The target is intracellular ribonuclease LX (RNALX) from Solanum lycopersicum.

Target sequence: SQDFDFFYFVQQWPASYCDTRRSCCYPTTGKPDEDFSIHGLWPNYKDGKWPQNCDRESSLDESEFSDLISTMEKNWPSLACPSSDGLKFWSHEWLKHGTCSALNQHAYFQTALDFKTKSNLLQNLNNAGIKPRNGDYYGVESIKKAIEKGVGHTPFIECNVDSQGNHQLYQVYLCVDSSASKFIDCPIFPHGGKCGSKIEFPSFSTNDDHDEF

Starting nanobody, numbered sequentially along the chain: DVQLVESGGGLVQPGGSLRLSCVASGFTFSEYAMGWVRQAPGKGLEWVSYISSGGSTGNADSVEGRFAISRDNAKNTLYLQMNRLKPEDTAVYYCAKDTYISYLFPDSWDIAGQGTQVTVSS

Here is the predicted structure of the unmutated complex.
């Protein structure tokens, strides 16, 4: 039986991960596409609490989801240093969050991949004229409205700060029902960090990935 | 390997104070946001407080004005000063490390330690 109320489905913007003072490392498969990537699918309670690590003995078993690995390398890359494949990241997400989801490993990863496709974040933003571009600022409310128009539900926007001190679009949270079947209105939004009214949406061909040709 | 070792818990009467410590190793402590999460018996995990790598802090509403997070980067140590404790603060308290530069959403953070028990009872 299910022991949680909903999922946060969380996607991150690779340029915003990489342009902070900590920087990043590209996976061994190469530089990720200029697109949102999956962070995770996280069981939560509607009172703001959450479960984690619900089966500490359930190690990631690559044979359970081998057909998904190529797609996950594209859509669920690790940007942590040192450079590696995604297996450590996926193991972390499975052990911490997936074991609490009531899904097996294959279903857990497939579900997150399906929701990334369904959310279509980059296209929904582009349809509203919101494009990754260094030096341009966008209203946080405009970003929310663009995503809501495409998905049907208001997202939560998490910002971080680049190495120059500018607030930027970092992660997008959408909510999924406890059966992992559809997006829903979030029962509660995450705590903390305000983006301010206008933020950057940086290009992934920034100064850190200079192409002189 | 990331290691987080919590200490400073104990039994205290309502209105009392405790100071929790967390000694970190296995990563460059000063580069990461850190936080405290807690788990009351039979309940899910709950965010308590965070501190950014630059020293900015925030508290959950339930502890605002009573708890103060701090860090000593030279000692790789995170602290939580807890004042005016209530029975509702009874929980195991865990030190948490930001995995992916997300200061604000503790369910993305790593817990690596055993935690320290805080019991508030008369």
């Amino acid at each position: 039986s299910q022991d949680f109320d909903f999922f946060y489905f969380v996607q991150q913007w690779p340029a915003s991960y990489c342009d902070t003072r900590r920087s990043c490392c590209y996976p061994t498969t190469g530089k990720p596409d200029e697109d949102f990537s999956i962070h995770g699918l996280w069981p939560n309670y509607k009172d703001g609490k959450w479960p984690q690590n619900c089966d500490r003995e359930s190690s990631l078993d690559e044979s359970e989801f081998s057909d998904l690995i190529s797609t996950m390398e594209k859509n669920w890359p690790s940007l942590a240093c040192p450079s590696s494949d995604g297996l450590k990241f996926w193991s972390h997400e499975w052990l911490k969050h997936g074991t609490c989801s009531a899904l097996n490993q294959h279903a857990y990863f497939q579900t997150a991949l399906d929701f990334k496709t369904k959310s279509n974040l980059l296209q929904n933003l582009n349809n509203a004229g919101i494009k990754p571009r260094n030096g341009d600022y966008y209203g946080v409310e405009s970003i929310k409205k663009a995503i809501e128009k495409g998905v049907g539900h208001t997202p939560f926007i998490e910002c971080n700060v680049d190495s120059q001190g500018n607030h930027q679009l970092y992660q997008v949270y959408l909510c999924v029902d406890s059966s992992a079947s559809k997006f829903i209105d979030c029962p509660i939004f995450p705590h903390g960090g305000k983006c301010g009214s206008k933020i950057e949406f940086p290009s992934f061909s920034t100064n850190d990935d200079h192409d002189e040709f | 390997d990331v290691q987080l070792v919590e200490s400073g818990g104990g039994l205290v009467q309502p209105g009392g104070s405790l100071r929790l410590s967390c000694v970190a190793s296995g990563f460059t402590f000063s580069e990461y946001a850190m936080g405290w999460v807690r788990q009351a018996p039979g309940k899910g995990l709950e965010w308590v407080s965070y501190i950014s790598s630059g020293g900015s802090t925030g508290n959950a509403d339930s502890v605002e004005g009573r708890f103060a997070i701090s860090r000593d980067n030279a000692k790789n140590t995170l602290y939580l000063q807890m004042n005016r404790l209530k029975p509702e603060d009874t929980a195991v308290y865990y030190c948490a490390k930001d995995t992916y530069i997300s200061y604000l959403f503790p369910d993305s953070w790593d817990i690596a330690g055993q935690g320290t028990q805080v019991t508030v009872s008369s």

All structures and outcomes come from comparing predicted complexes, and none is measured.

## Trial 1: L104S

L104, in the binder's third complementarity-determining loop (CDR3), rests against the target's G192 and G193. L104S ranks level with the starting design, which remains the reference. Serine finds no steady partner and the pose shifts: the binder's T99 and Y100 reach target H92, while its D98 loses a salt bridge to target R22. These changes may offset each other.

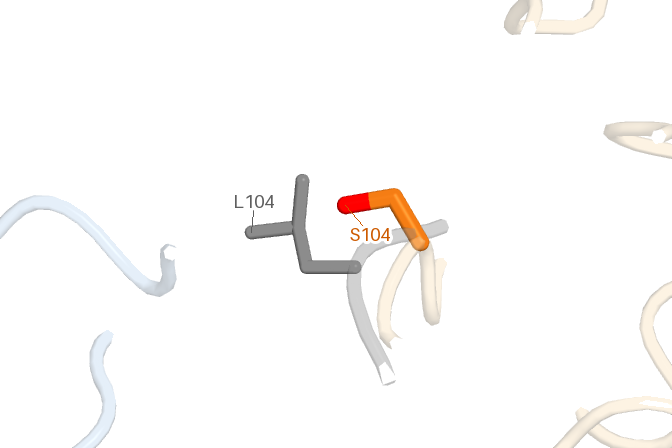
L104S, with the old binder laid onto the new pose, the old side chain gray and the new orange; target residues, blue in close-ups, are too distant to be drawn. Dashes in these pictures mark polar contacts in a single prediction; the discussion ignores those that don't recur across predictions.

## Trial 2: L104M

L104M puts a flexible, unbranched side chain in place of the leucine lying on the two target glycines. Predicted binding is essentially unchanged, and leucine stays. Methionine only grazes the target's E158, C159 and H191 to G193, and contacts elsewhere are both gained and lost, apparently to no net benefit.

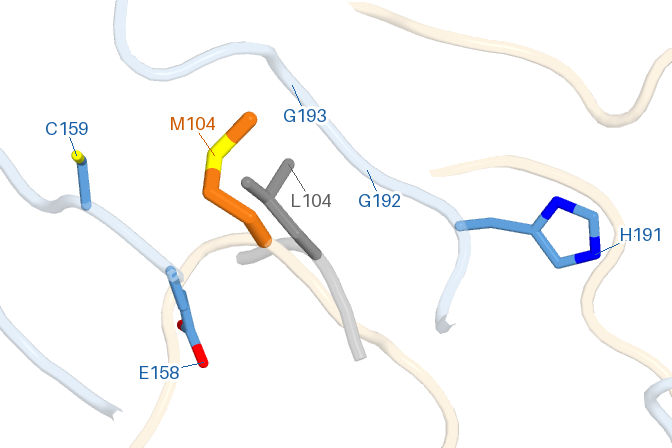
L104M with target residues E158, C159, H191, G192 and G193.

## Trial 3: L104W

L104W exchanges the same leucine for a broad aromatic ring. The variant is slightly superior by the score and becomes the reference. Tryptophan lies against target G192 and G193, as leucine does. Glycines leave their backbone accessible, and a flat ring may cover that surface a little better.

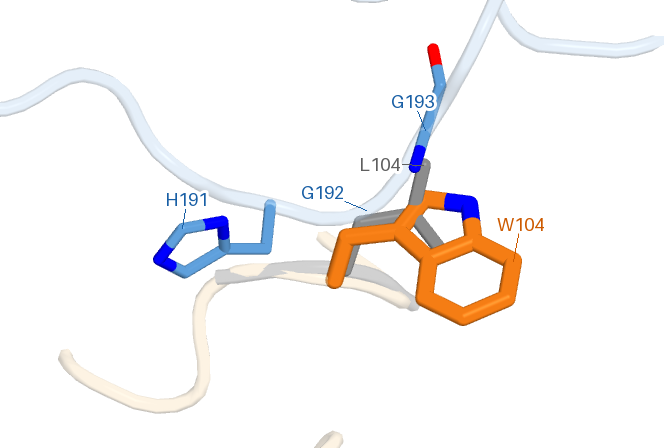
L104W beside target H191, G192 and G193.

## Trial 4: Y100S

The binder's Y100, also in CDR3, leans on F89 and H92 of a target helix. Y100S, which removes the ring, is computed to be unfavorable and is dropped. The pose shifts, with S100 touching target Y170 and forming a backbone hydrogen bond to it, while binder S102 loses its hydrogen bond to target E158. The ring probably helps seat the loop.

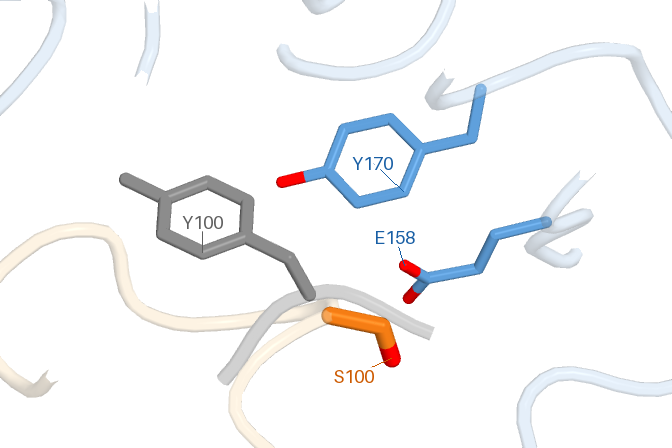
Y100S with target E158 and Y170, the old binder laid onto the new pose.

## Trial 5: D98E

At the start of CDR3, D98 forms a salt bridge with R22 in a target loop. D98E keeps the charge and adds a methylene group. It is predicted to bind slightly more tightly and is carried forward. The salt bridge persists, and the longer side chain may reach the arginine more comfortably.

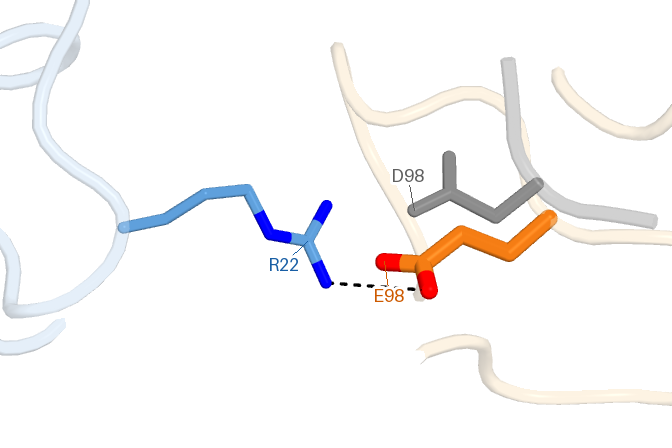
D98E and the target's R22.

## Trial 6: I101A

I101A trims a CDR3 residue that makes a backbone hydrogen bond to Y170 on a target strand. The ranking hardly moves, so the reference keeps isoleucine. Alanine sits against Y170, and binder Y100 takes over the backbone bond, while binder S102 switches from target E158 to Q171. The loop seems to absorb the substitution by rearranging.

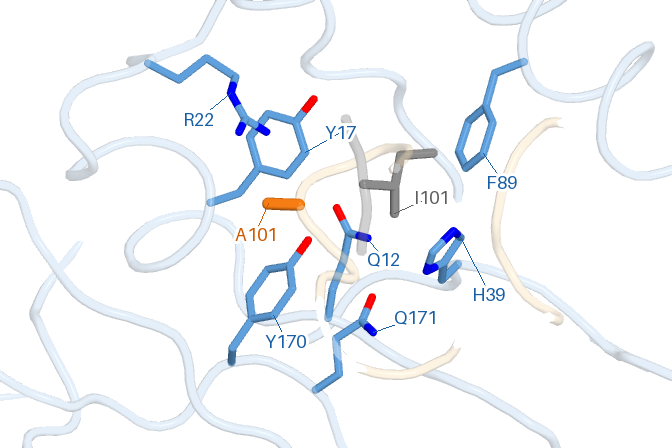
I101A among target residues including Y17, R22, Y170 and Q171.

## Trial 7: T99H

The binder's T99 only brushes H92 on the target helix. T99H is computed to be neutral and is not retained. Histidine lies against H92 and hydrogen-bonds to it, and the neighboring binder residues reach target Y17. However, binder S102 loses its bond to target E158, which may cancel the gain.

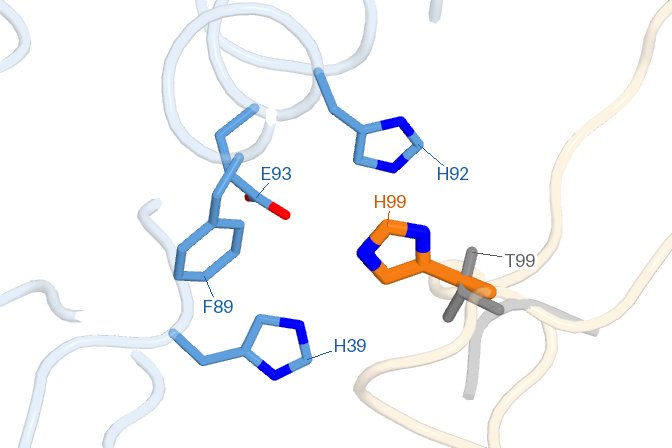
T99H with target H39, F89, H92 and E93.

## Trial 8: T99Y

T99Y places a larger ring where threonine makes that glancing contact with target H92. It ranks slightly higher and becomes the reference. Tyrosine settles against H92 with no other contact changes. Since histidine also reaches H92, the advantage may lie in adding this packing without disturbing the rest of the loop.

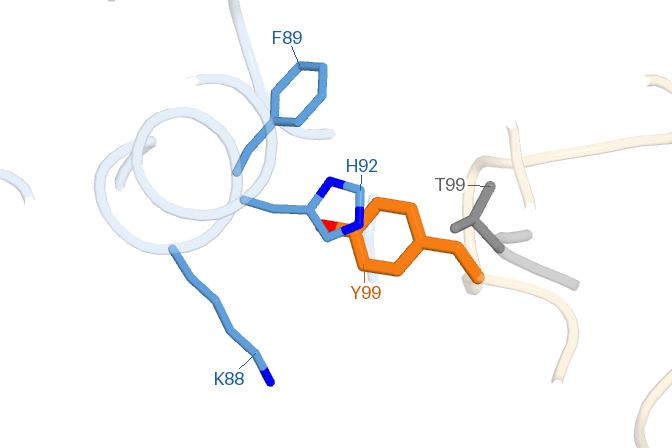
T99Y beside target K88, F89 and H92.

## Trial 9: W109E

W109, late in CDR3, makes a backbone hydrogen bond to K96 on the target helix. W109E replaces its large ring with an acid. The variant is far inferior by the score and is set aside. No reliable pose emerges, so new contacts cannot be described. Although glutamate could in principle pair with lysine, the ring may be needed to support the loop's shape.

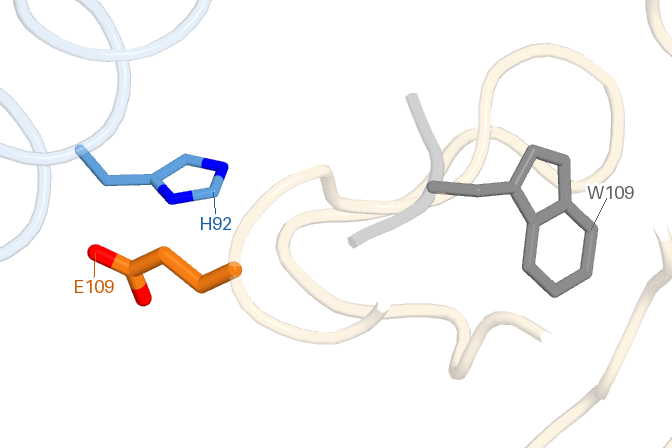
W109E with target H92, the old binder laid onto the new pose.

## Trial 10: W109Q

W109Q puts an uncharged polar side chain on the residue whose backbone bonds to target K96. This is a far poorer predicted binder, and the reference stands. The pose is again too uncertain to interpret. Because amide and acid fare alike, loss of hydrophobic bulk is a likelier cause than charge.

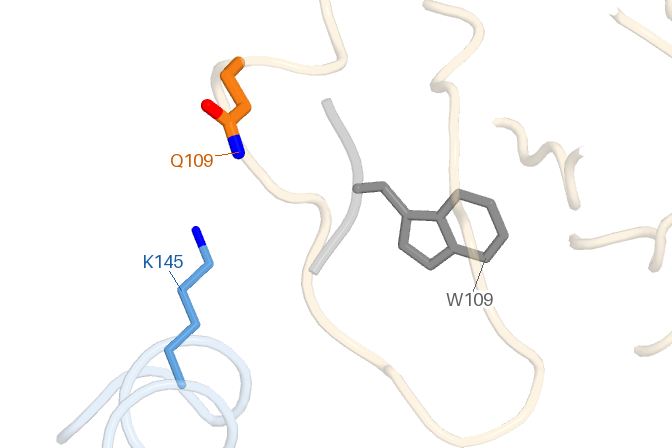
W109Q with target K145, the old binder laid onto the new pose.

## Trial 11: W109F

W109F gives the same position a smaller, wholly nonpolar ring. It is predicted to bind more tightly and is adopted. The backbone bond to target K96 remains, binder D110 gains packing against target H92, and binder F105 leaves target F156 and E158. Phenylalanine may preserve the support that the polar replacements lack while letting the loop settle differently.

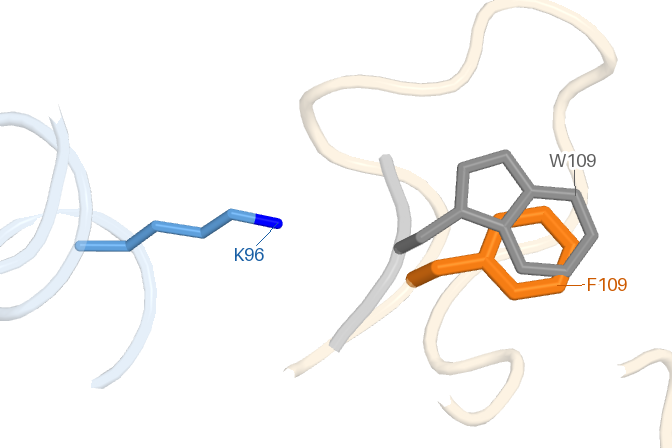
W109F and the target's K96.

## Trial 12: F105S

In the current reference, F105 in the middle of CDR3 has no lasting contact with the target. F105S makes it small and polar. The variant ranks far higher and becomes the reference. Serine tucks against target W42, as does binder P106. Binder S102 gains a hydrogen bond to target Q171, and binder D107 a salt bridge to target K96. Removing an unengaged ring plausibly lets the loop fit more closely.

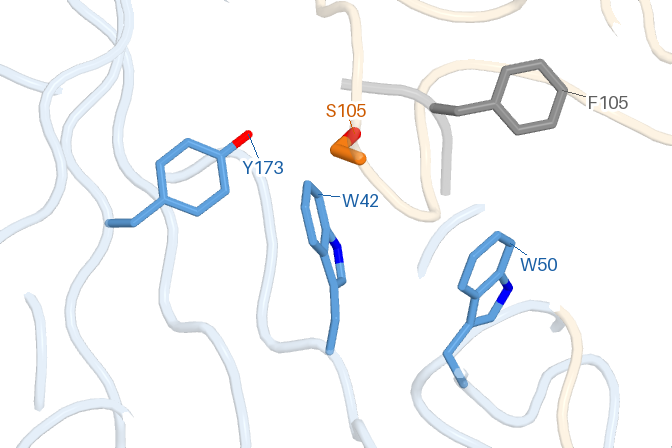
F105S with target W42, W50 and Y173.

## Trial 13: D110Q

Near the end of CDR3, D110 touches and hydrogen-bonds to target H92 and forms a salt bridge with target K96. D110Q lengthens the side chain and removes its charge. It is computed to be strongly unfavorable, so aspartate stays. Glutamine holds no steady contact, and binder Y100 and I101 also lose interactions. The acid probably anchors this end of the loop to the helix.

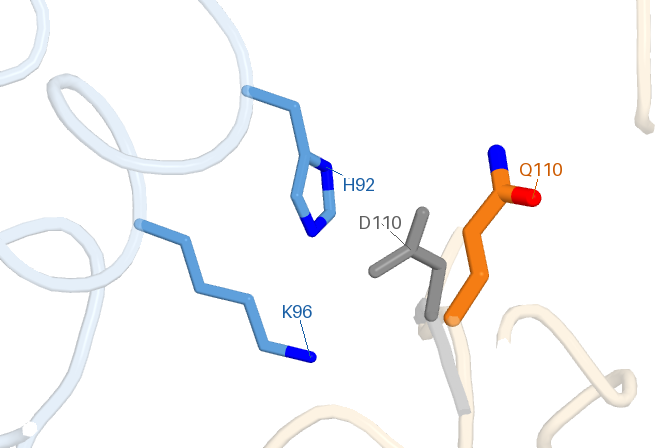
D110Q beside target H92 and K96.

## Trial 14: D110E

D110E lengthens the same partner of target H92 and K96 while keeping its charge. The variant is predicted to bind more weakly and is not kept. Glutamate preserves the aspartate's interactions, and new hydrogen bonds appear elsewhere, so the contacts do not explain the result. The extra length may impose strain, with the retained charge making the penalty smaller than glutamine's.

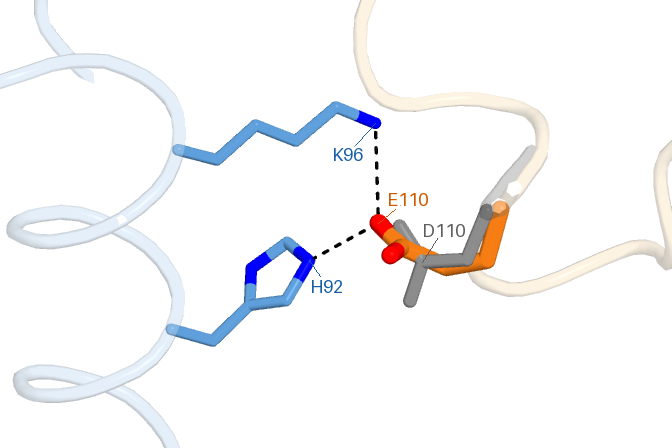
D110E beside target H92 and K96.

## Trial 15: Y100L

The binder's Y100 now hydrogen-bonds to target Q12 and nestles among target Y17, H39 and F89. Y100L keeps hydrophobic character without the ring or hydroxyl. It ranks lower, leaving the reference unchanged. Leucine only skims target Y17 and R22. Binder I101 moves against target Y17 and H39, and binder S102 loses its bonds to target E158 and Q171. Together with Y100S, this suggests that the site suits tyrosine's reach, flat shape and polar tip.

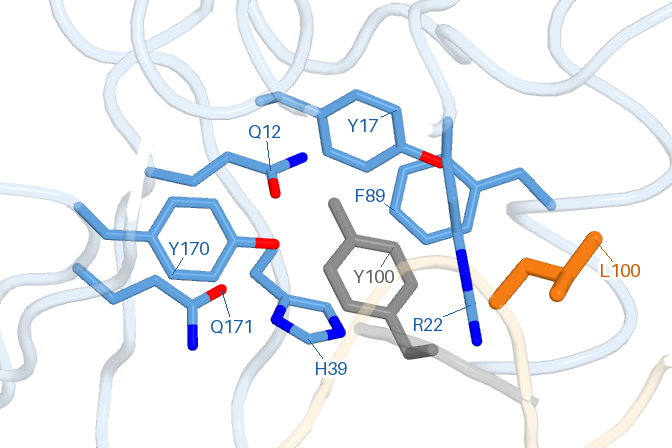
Y100L among target residues including Q12, Y17, R22, H39 and F89.

## What the predictions favor

The best design carries D98E, T99Y, L104W, F105S and W109F. It ranks far higher than the start, and its interface is predicted with confidence.

Final sequence: DVQLVESGGGLVQPGGSLRLSCVASGFTFSEYAMGWVRQAPGKGLEWVSYISSGGSTGNADSVEGRFAISRDNAKNTLYLQMNRLKPEDTAVYYCAKEYYISYWSPDSFDIAGQGTQVTVSS

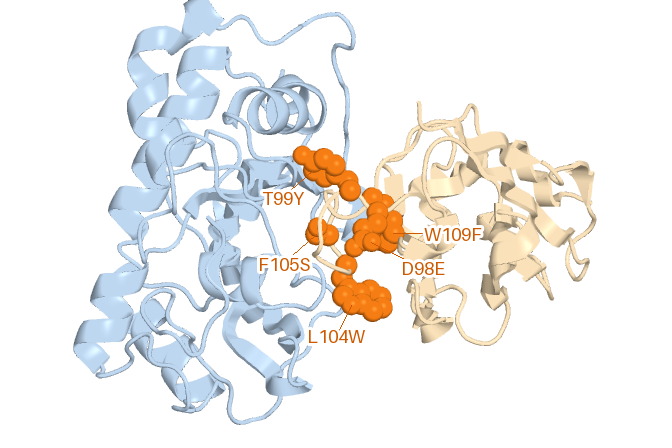
The final complex, with the target pale blue, the binder pale orange and the side chains that differ from the start as orange spheres.

CDR3 carries most of the modelled interface. The predictions favor acids at both ends of this loop, with lengths suited to their partners: glutamate, narrowly, at 98 for target R22, and aspartate at 110 for target H92 and K96. They also favor tyrosine at 100 among the target's rings, a small residue such as serine at 105 beside target W42, and an aromatic at 109, with phenylalanine ahead of tryptophan. Tyrosine at 99 against target H92 and tryptophan at 104 against target H191 and G192 bring smaller gains.

Other contacts are part of the model but untested by substitution. Binder S102 hydrogen-bonds to the target's E158, Q171 and Y173, and binder P106 and D107 both engage target W42 and K96. Framework residues L45, E46 and W47 together meet the target's K49, W50, Q52 and H191.

The predictions argue against glutamate or glutamine at binder positions 109 and 110, against serine or leucine at 100, and against keeping a bulky ring at 105 once it has no partner on the target.